Substitutions in a minibinder for a bacterial HTH arsR-type domain-containing protein

The target is a bacterial HTH arsR-type domain-containing protein: MNTTYQESAKVFKALCDPKRLAILEQLRSGEKCACVLQEPMELTQSGLSYHMKILCDSGLVVSRQEGKWTHYRLSKSGQERAVKLLLELTTPNAEQKDGTCCGL

The starting binder is: PSLEERLRRFIRLVRRYKRKYPKYAELFQVMINMAKDHRRILRRAKSPERAERLVKKFLRDEKELFADDVDEKIIKKLFGVLNQ

In silico complex, binder last:
Amino acid sequence: MNTTYQESAKVFKALCDPKRLAILEQLRSGEKCACVLQEPMELTQSGLSYHMKILCDSGLVVSRQEGKWTHYRLSKSGQERAVKLLLELTTPNAEQKDGTCCGL
Amino acid sequence: PSLEERLRRFIRLVRRYKRKYPKYAELFQVMINMAKDHRRILRRAKSPERAERLVKKFLRDEKELFADDVDEKIIKKLFGVLNQ
Repeated sequence: MNTTYQESAKVFKALCDPKRLAILEQLRSGEKCACVLQEPMELTQSGLSYHMKILCDSGLVVSRQEGKWTHYRLSKSGQERAVKLLLELTTPNAEQKDGTCCGL
Repeated sequence: PSLEERLRRFIRLVRRYKRKYPKYAELFQVMINMAKDHRRILRRAKSPERAERLVKKFLRDEKELFADDVDEKIIKKLFGVLNQ
């Protein structure tokens, strides 16, 4: 409830790209380093890094630095927050009625 | 001018914009790094024509990608240098 629309939109931005959906699919099988994620994709190293930044900013993915290598994994808590957010945004609120029709 | 030289000009312009628009500084650094990757592809390619087609595809995709996060007028100005 304290999430701004700007922060909430990051979840949907992350999901609104076929390449990022393909990256998420790769991560379903476990944590992977950037080089493994890049191999089946038509992306440069810098291009992959940019997509991963968007996924991490959304909370759906977390990164781990191991020496020079960055590893990525799906975030269970990020998934739970995204589902809760979607439900909150799309569940009708019947508590408030506006009896006014056509302005005041 | 060659695509590699146009990318060099692109990098110089993005560096100037990085100083001018601090709120985009991290994104502009990503643009610079991607452009450097593209120059390496062009310099090392055995088939210059194929490498140029690939880099042009990357640049189209990147323009659309960055337009989500950076003012469209700025993106048009920056990427317009690549068409000269």

All structures and effects on binding described here are computed predictions, not measurements.

1. The first design gives the binder tyrosine in place of Phe58 and glutamine in place of Asp69. Its predicted affinity probably stays level with that of the starting binder, which remains the incumbent. On helix 3, Tyr58 keeps the old ring's contacts with target Glu42 and Thr44 and adds Leu43. Gln69 trades a salt bridge to target Lys13 for a hydrogen bond and still bonds to target Tyr50, while binder Asp37 gains a hydrogen bond to target Thr44. Both new side chains seem to do much the same work as the old.

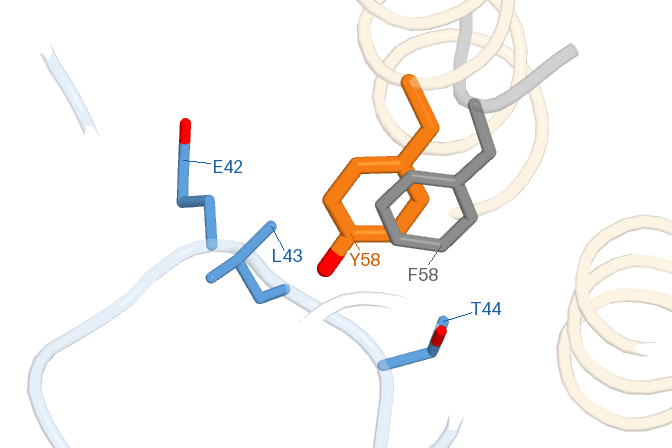
Tyrosine (orange) in place of binder Phe58 (gray), with target Glu42, Leu43 and Thr44 in blue. These views use one predicted model apiece and draw its polar contacts as dashes; the text follows the consensus of the predictions, so the two can differ.

2. Introduced together, tryptophan in place of Glu26 and tryptophan in place of Asp61 are a predicted setback for binding. In the incumbent, Glu26 on helix 2 grazes target Lys53, and Asp61 on helix 3 forms a salt bridge with target Lys19. The variant cannot be placed reliably on the target, so its contacts are unknown. Exchanging acids near lysines for bulky neutral rings plausibly costs electrostatic attraction.

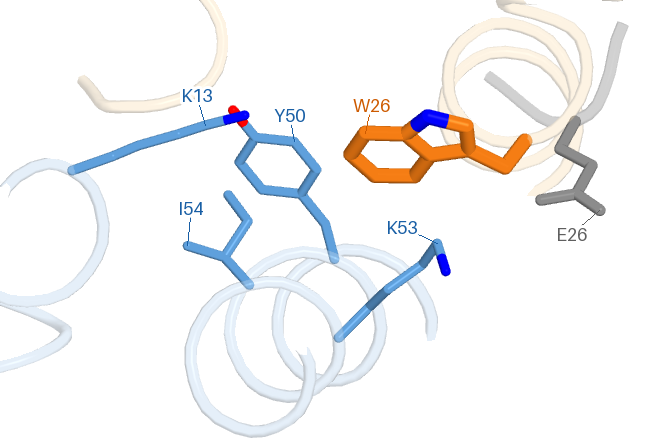
Tryptophan in place of binder Glu26, with target Lys13, Tyr50, Lys53 and Ile54.

3. With glycine in place of Asp37 and tyrosine in place of Phe58, the binder is expected to hold the target more weakly. Its bound position becomes uncertain. Asp37 on helix 2 hydrogen-bonds to target Ser46, whereas glycine has no side chain to do so and tends to destabilize helices. Since Tyr58 is tolerated in design 1, suspicion falls on Gly37, although it is not tested alone.

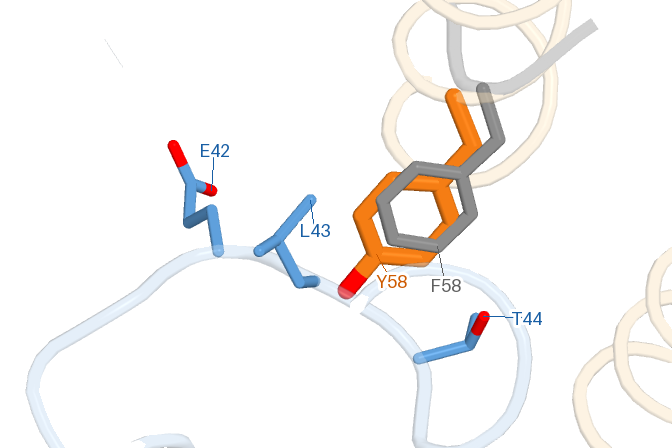
Tyrosine in place of binder Phe58, beside target Glu42, Leu43 and Thr44.

4. This design carries asparagine in place of Phe58 and glutamine in place of Leu65. Its computed affinity probably matches the incumbent's, and neither substitution is kept. Asn58 only brushes target Glu42, against which binder Leu54 now settles. Gln65, also on helix 3, keeps leucine's contact with target Tyr50, loses His51 and hydrogen-bonds to target Asp17. The new contacts may offset the lost packing.

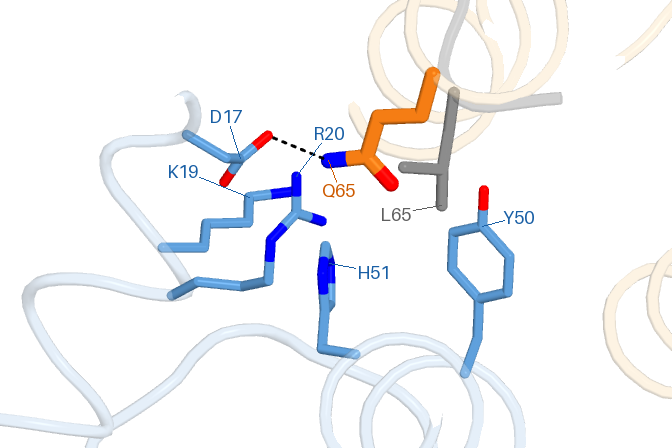
Glutamine in place of binder Leu65, with target Asp17, Lys19, Arg20, Tyr50 and His51.

5. Introduced alone, glutamine in place of His38 is predicted to be a neutral change for binding. Both side chains reach from helix 2 just far enough to skim target Thr44, so there appears to be little to gain or lose. The incumbent stands.

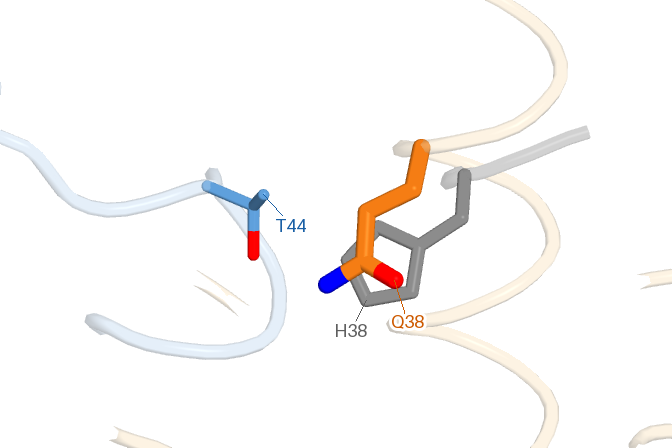
Glutamine in place of binder His38, with target Thr44.

6. With threonine in place of Asn33 and valine in place of Phe58, modelled binding is about as strong as before, and the incumbent is unchanged. Position 33 on helix 2 hardly meets target Ser46 in either form, and the short valine gives up most of the ring's contact with target Glu42 and Thr44. Binder His38, Lys57 and Asp61 now rest against target Thr44, Glu42 and Lys19 respectively, perhaps in compensation, while binder Asp69 loses its hydrogen bond to target Tyr50.

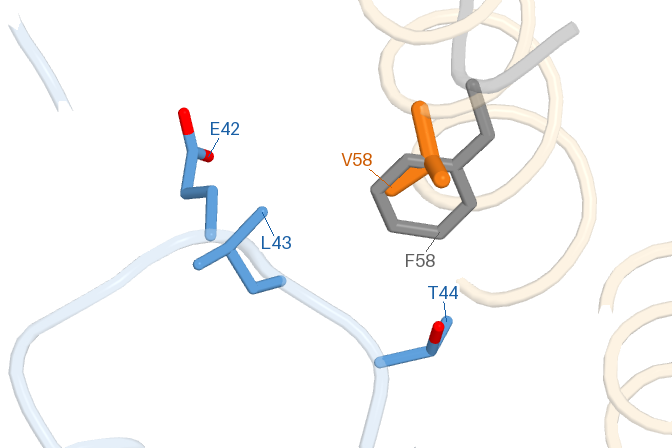
Valine in place of binder Phe58, with target Glu42, Leu43 and Thr44.

7. The next design has serine in place of Asn33 and arginine in place of Asp68. Its predicted affinity probably rises above the incumbent's, and it becomes the new incumbent. Ser33 remains at the fringe of target Ser46. On helix 3, Asp68 has no lasting partner, but Arg68 forms a salt bridge with target Asp17, despite lying near the positive target Arg20. Binder Asp37 also gains a hydrogen bond to target Thr44. The charge reversal is an attractive explanation, but the two substitutions are not separated here.

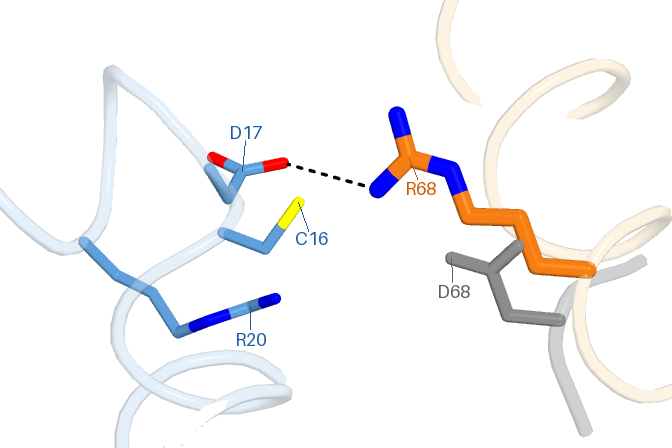
Arginine in place of binder Asp68, with target Cys16, Asp17 and Arg20.

8. Introduced into this binder, tryptophan in place of Leu27 and tyrosine in place of Lys57 are a large setback for predicted binding. In the incumbent, Leu27 on helix 2 lies against target Tyr50, and Lys57 on helix 3 pairs with target Glu42, though close to target Lys19. No dependable complex emerges for the variant. Tryptophan may crowd Tyr50, and tyrosine cannot keep the salt bridge, so either could be responsible.

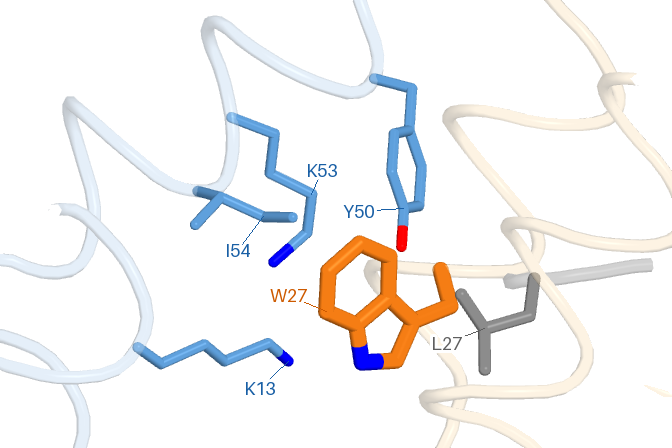
Tryptophan in place of binder Leu27, with target Lys13, Tyr50, Lys53 and Ile54.

9. With histidine in place of Asp37, the binder is predicted to bind far more weakly. The incumbent's aspartate sits against target Thr44 and hydrogen-bonds to it, as well as to the side chain and backbone of target Ser46. The variant has no trustworthy bound arrangement. A compact carboxylate suits closely spaced hydrogen-bond donors, and a larger, mostly neutral ring probably cannot reproduce that fit.

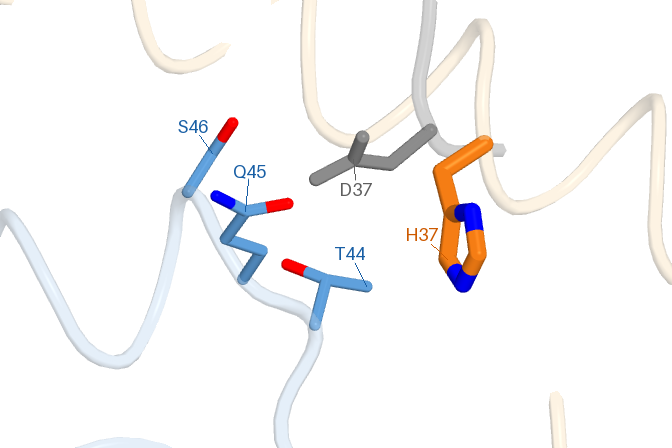
Histidine in place of binder Asp37, with target Thr44, Gln45 and Ser46.

10. This design puts histidine in place of Ser33 and asparagine in place of Leu54. Its modelled affinity probably sinks below the incumbent's, and its placement on the target is unresolved. Ser33 only grazes target Ser46, and Leu54 on helix 3 has no consistent partner on the target, so the old contacts do not explain the loss.

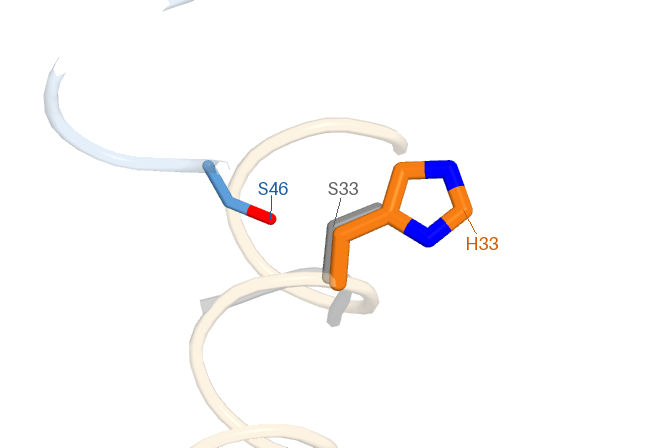
Histidine in place of binder Ser33, with target Ser46.

11. On its own, tyrosine in place of Asp37 is a severe setback for computed binding. Again the new contacts cannot be assigned. Tyrosine can form hydrogen bonds, but its hydroxyl lies at the far end of a rigid ring, probably too distant to serve target Thr44 and Ser46 as aspartate does. Polar groups need the proper reach as well as the proper chemistry.

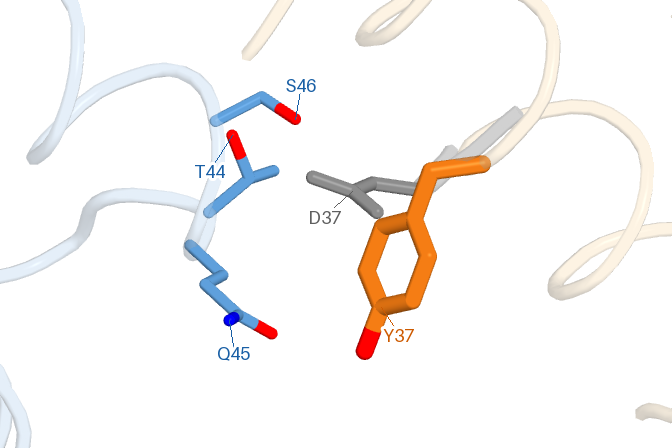
Tyrosine in place of binder Asp37, with target Thr44, Gln45 and Ser46.

12. With asparagine in place of Met34, the binder is expected to bind much more weakly. Methionine extends from helix 2 across target Ser46, Gly47 and Tyr50, whereas the variant finds no convincing position. Glycine leaves room on a helix surface that a long, flexible, nonpolar side chain can fill. Asparagine is likely too short and too polar for that role.

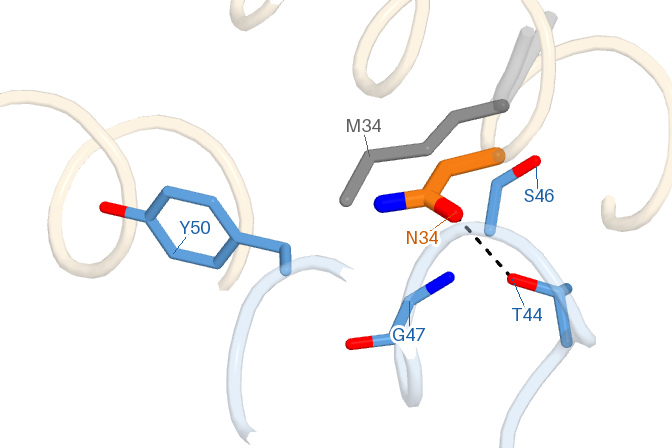
Asparagine in place of binder Met34, with target Thr44, Ser46, Gly47 and Tyr50.

13. Here the only substitution is glutamine in place of Phe58. Predicted affinity probably rises far above the incumbent's, and this design takes over. The ring lies across the target loop of Glu42, Leu43 and Thr44, while glutamine rests on Glu42 alone. Binder Leu54 now also meets Glu42, and binder Asp61 presses against target Lys19. A long, flexible amide may suit this largely polar loop and let its neighbors settle. Merely removing the ring seems insufficient, since the shorter asparagine and valine bring no gain in designs 4 and 6, albeit alongside other substitutions.

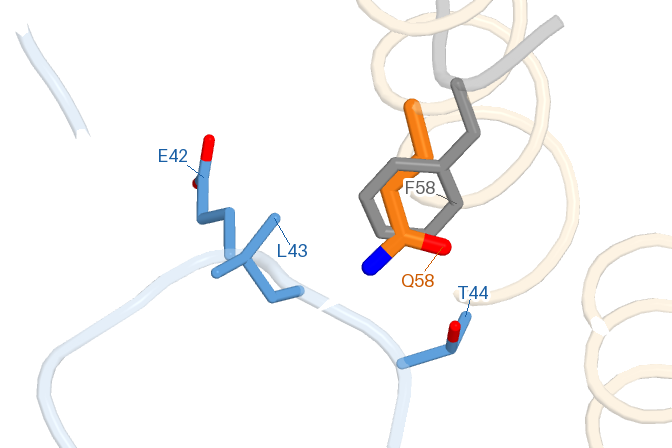
Glutamine in place of binder Phe58, with target Glu42, Leu43 and Thr44.

14. Introduced into the new incumbent, alanine in place of Leu27 and methionine in place of Arg68 are a major predicted setback for binding. Ala27 scarcely reaches target Tyr50, where leucine fits closely. Met68 touches target Cys16 but forfeits the salt bridge to target Asp17. Binder Glu26 gains packing against target Lys53, and binder Asp69 a hydrogen bond to Tyr50, apparently without making up the difference. The loss could stem from either substitution or both.

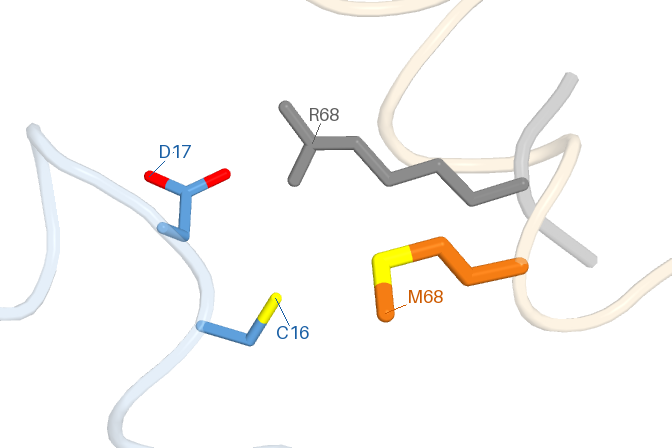
Methionine in place of binder Arg68, with target Cys16 and Asp17.

15. With glutamine in place of Glu26, the binder is computed to bind more weakly. In the current incumbent, Glu26 forms a salt bridge with target Lys53, while Gln26 makes no persistent contact. The two side chains are nearly the same size and shape, so the comparison points to the negative charge as the useful feature.

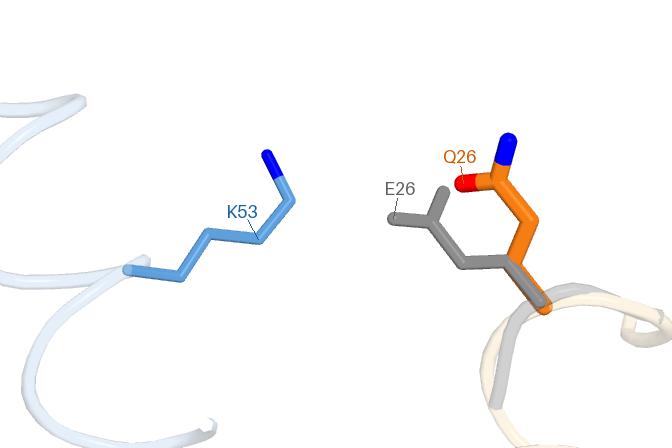
Glutamine in place of binder Glu26, with target Lys53.

16. This design combines threonine in place of Val30 with glutamine in place of His38. Its predicted affinity probably climbs above the incumbent's, and both substitutions are carried forward. Thr30 on helix 2, branched like valine, preserves the contact with target Tyr50. Gln38 lies against target Thr44, which histidine only skims. Meanwhile binder Asp37 loses its hydrogen bond to Thr44, and binder Gln58 its packing against target Glu42. Gln38 alone is neutral in design 5, so the gain may reflect Thr30, the pairing or the changed background. The contacts do not decide the matter.

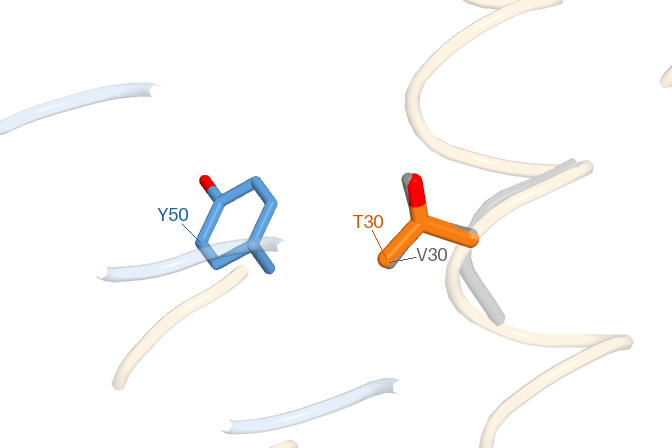
Threonine in place of binder Val30, with target Tyr50.

17. Introduced together, asparagine in place of Asp37 and serine in place of Asp69 are a large setback for modelled binding. In the incumbent, Asp37 hydrogen-bonds to the side chain and backbone of target Ser46, and Asp69 forms a salt bridge with target Lys13. The variant's placement is too uncertain to show what survives. Position 69 tolerates neutral glutamine in design 1, which suggests that even a close mimic of Asp37 falls short, although Ser69 may share the blame.

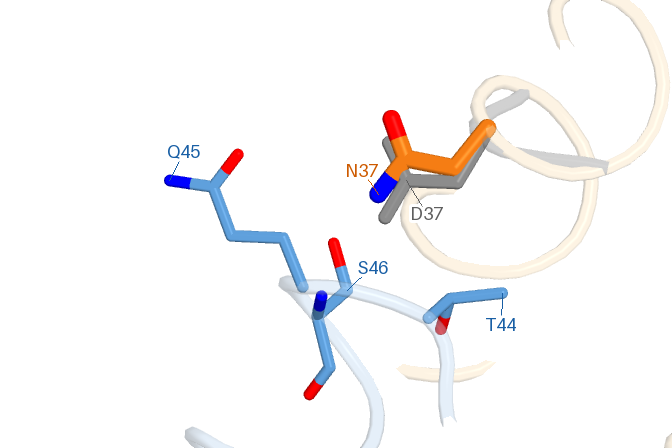
Asparagine in place of binder Asp37, laid onto the earlier design's pose, with target Thr44, Gln45 and Ser46.

18. With isoleucine in place of Arg68, the binder is predicted to bind more weakly. Arginine forms a salt bridge with target Asp17 and a hydrogen bond to the backbone of target Cys16, whereas isoleucine keeps no stable hold on the target. This single substitution suggests that arginine's reach and polar contacts outweigh any repulsion from target Arg20.

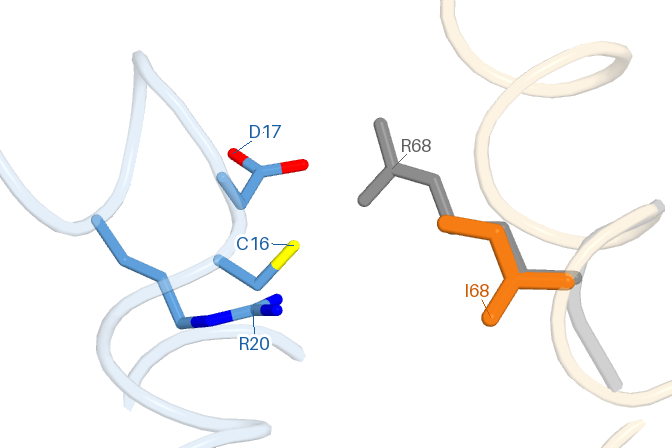
Isoleucine in place of binder Arg68, with target Cys16, Asp17 and Arg20.

The best binder overall is design 16: PSLEERLRRFIRLVRRYKRKYPKYAELFQTMISMAKDQRRILRRAKSPERAERLVKKQLRDEKELFARDVDEKIIKKLFGVLNQ

It differs from the start by Thr30, Ser33, Gln38, Gln58 and Arg68. Its predicted binding is far stronger, and its interface is modelled with confidence.

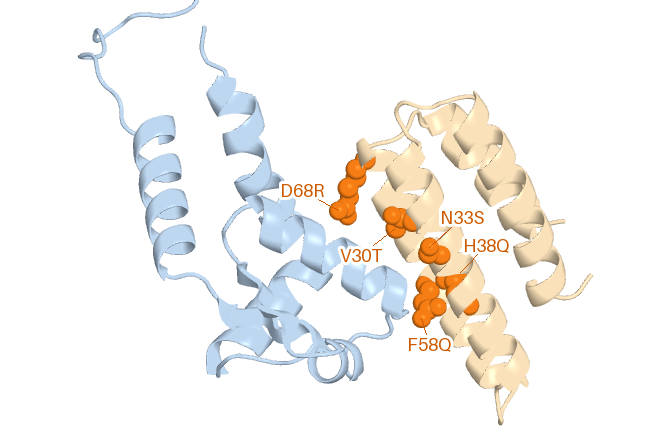
The final complex, with the target pale blue, the binder pale orange and the side chains that differ from the start as orange spheres.

The predictions favor a largely nonpolar patch around target Tyr50, built from binder Leu27, Met34, Leu65 and Phe66, with a small branched residue such as threonine at position 30. Met34, which also covers target Ser46 and Gly47, appears to need its length and nonpolar character, while position 65 can accept glutamine. Beside this patch, they favor aspartate at binder position 37 to hydrogen-bond with target Ser46, and every design that replaces it fares worse. Along the adjacent target loop, binder Gln38 meets Thr44, and Leu54 rests on Glu42. Binder Gln58, the clearest gain from a single substitution, hydrogen-bonds to the Glu42 backbone in the final complex.

Around this center, the predictions favor complementary charges. Single substitutions support binder Glu26 opposite target Lys53 and binder Arg68 opposite target Asp17. Binder Lys57, Asp61 and Asp69 pair with target Glu42, Lys19 and Lys13 respectively, though their separate contributions are untested. The changes to avoid are replacing Asp37, putting a short polar residue at position 34, and removing the charge at 26 or 68. On the less direct evidence of paired substitutions, the predictions also favor keeping binder position 27 close to leucine in size.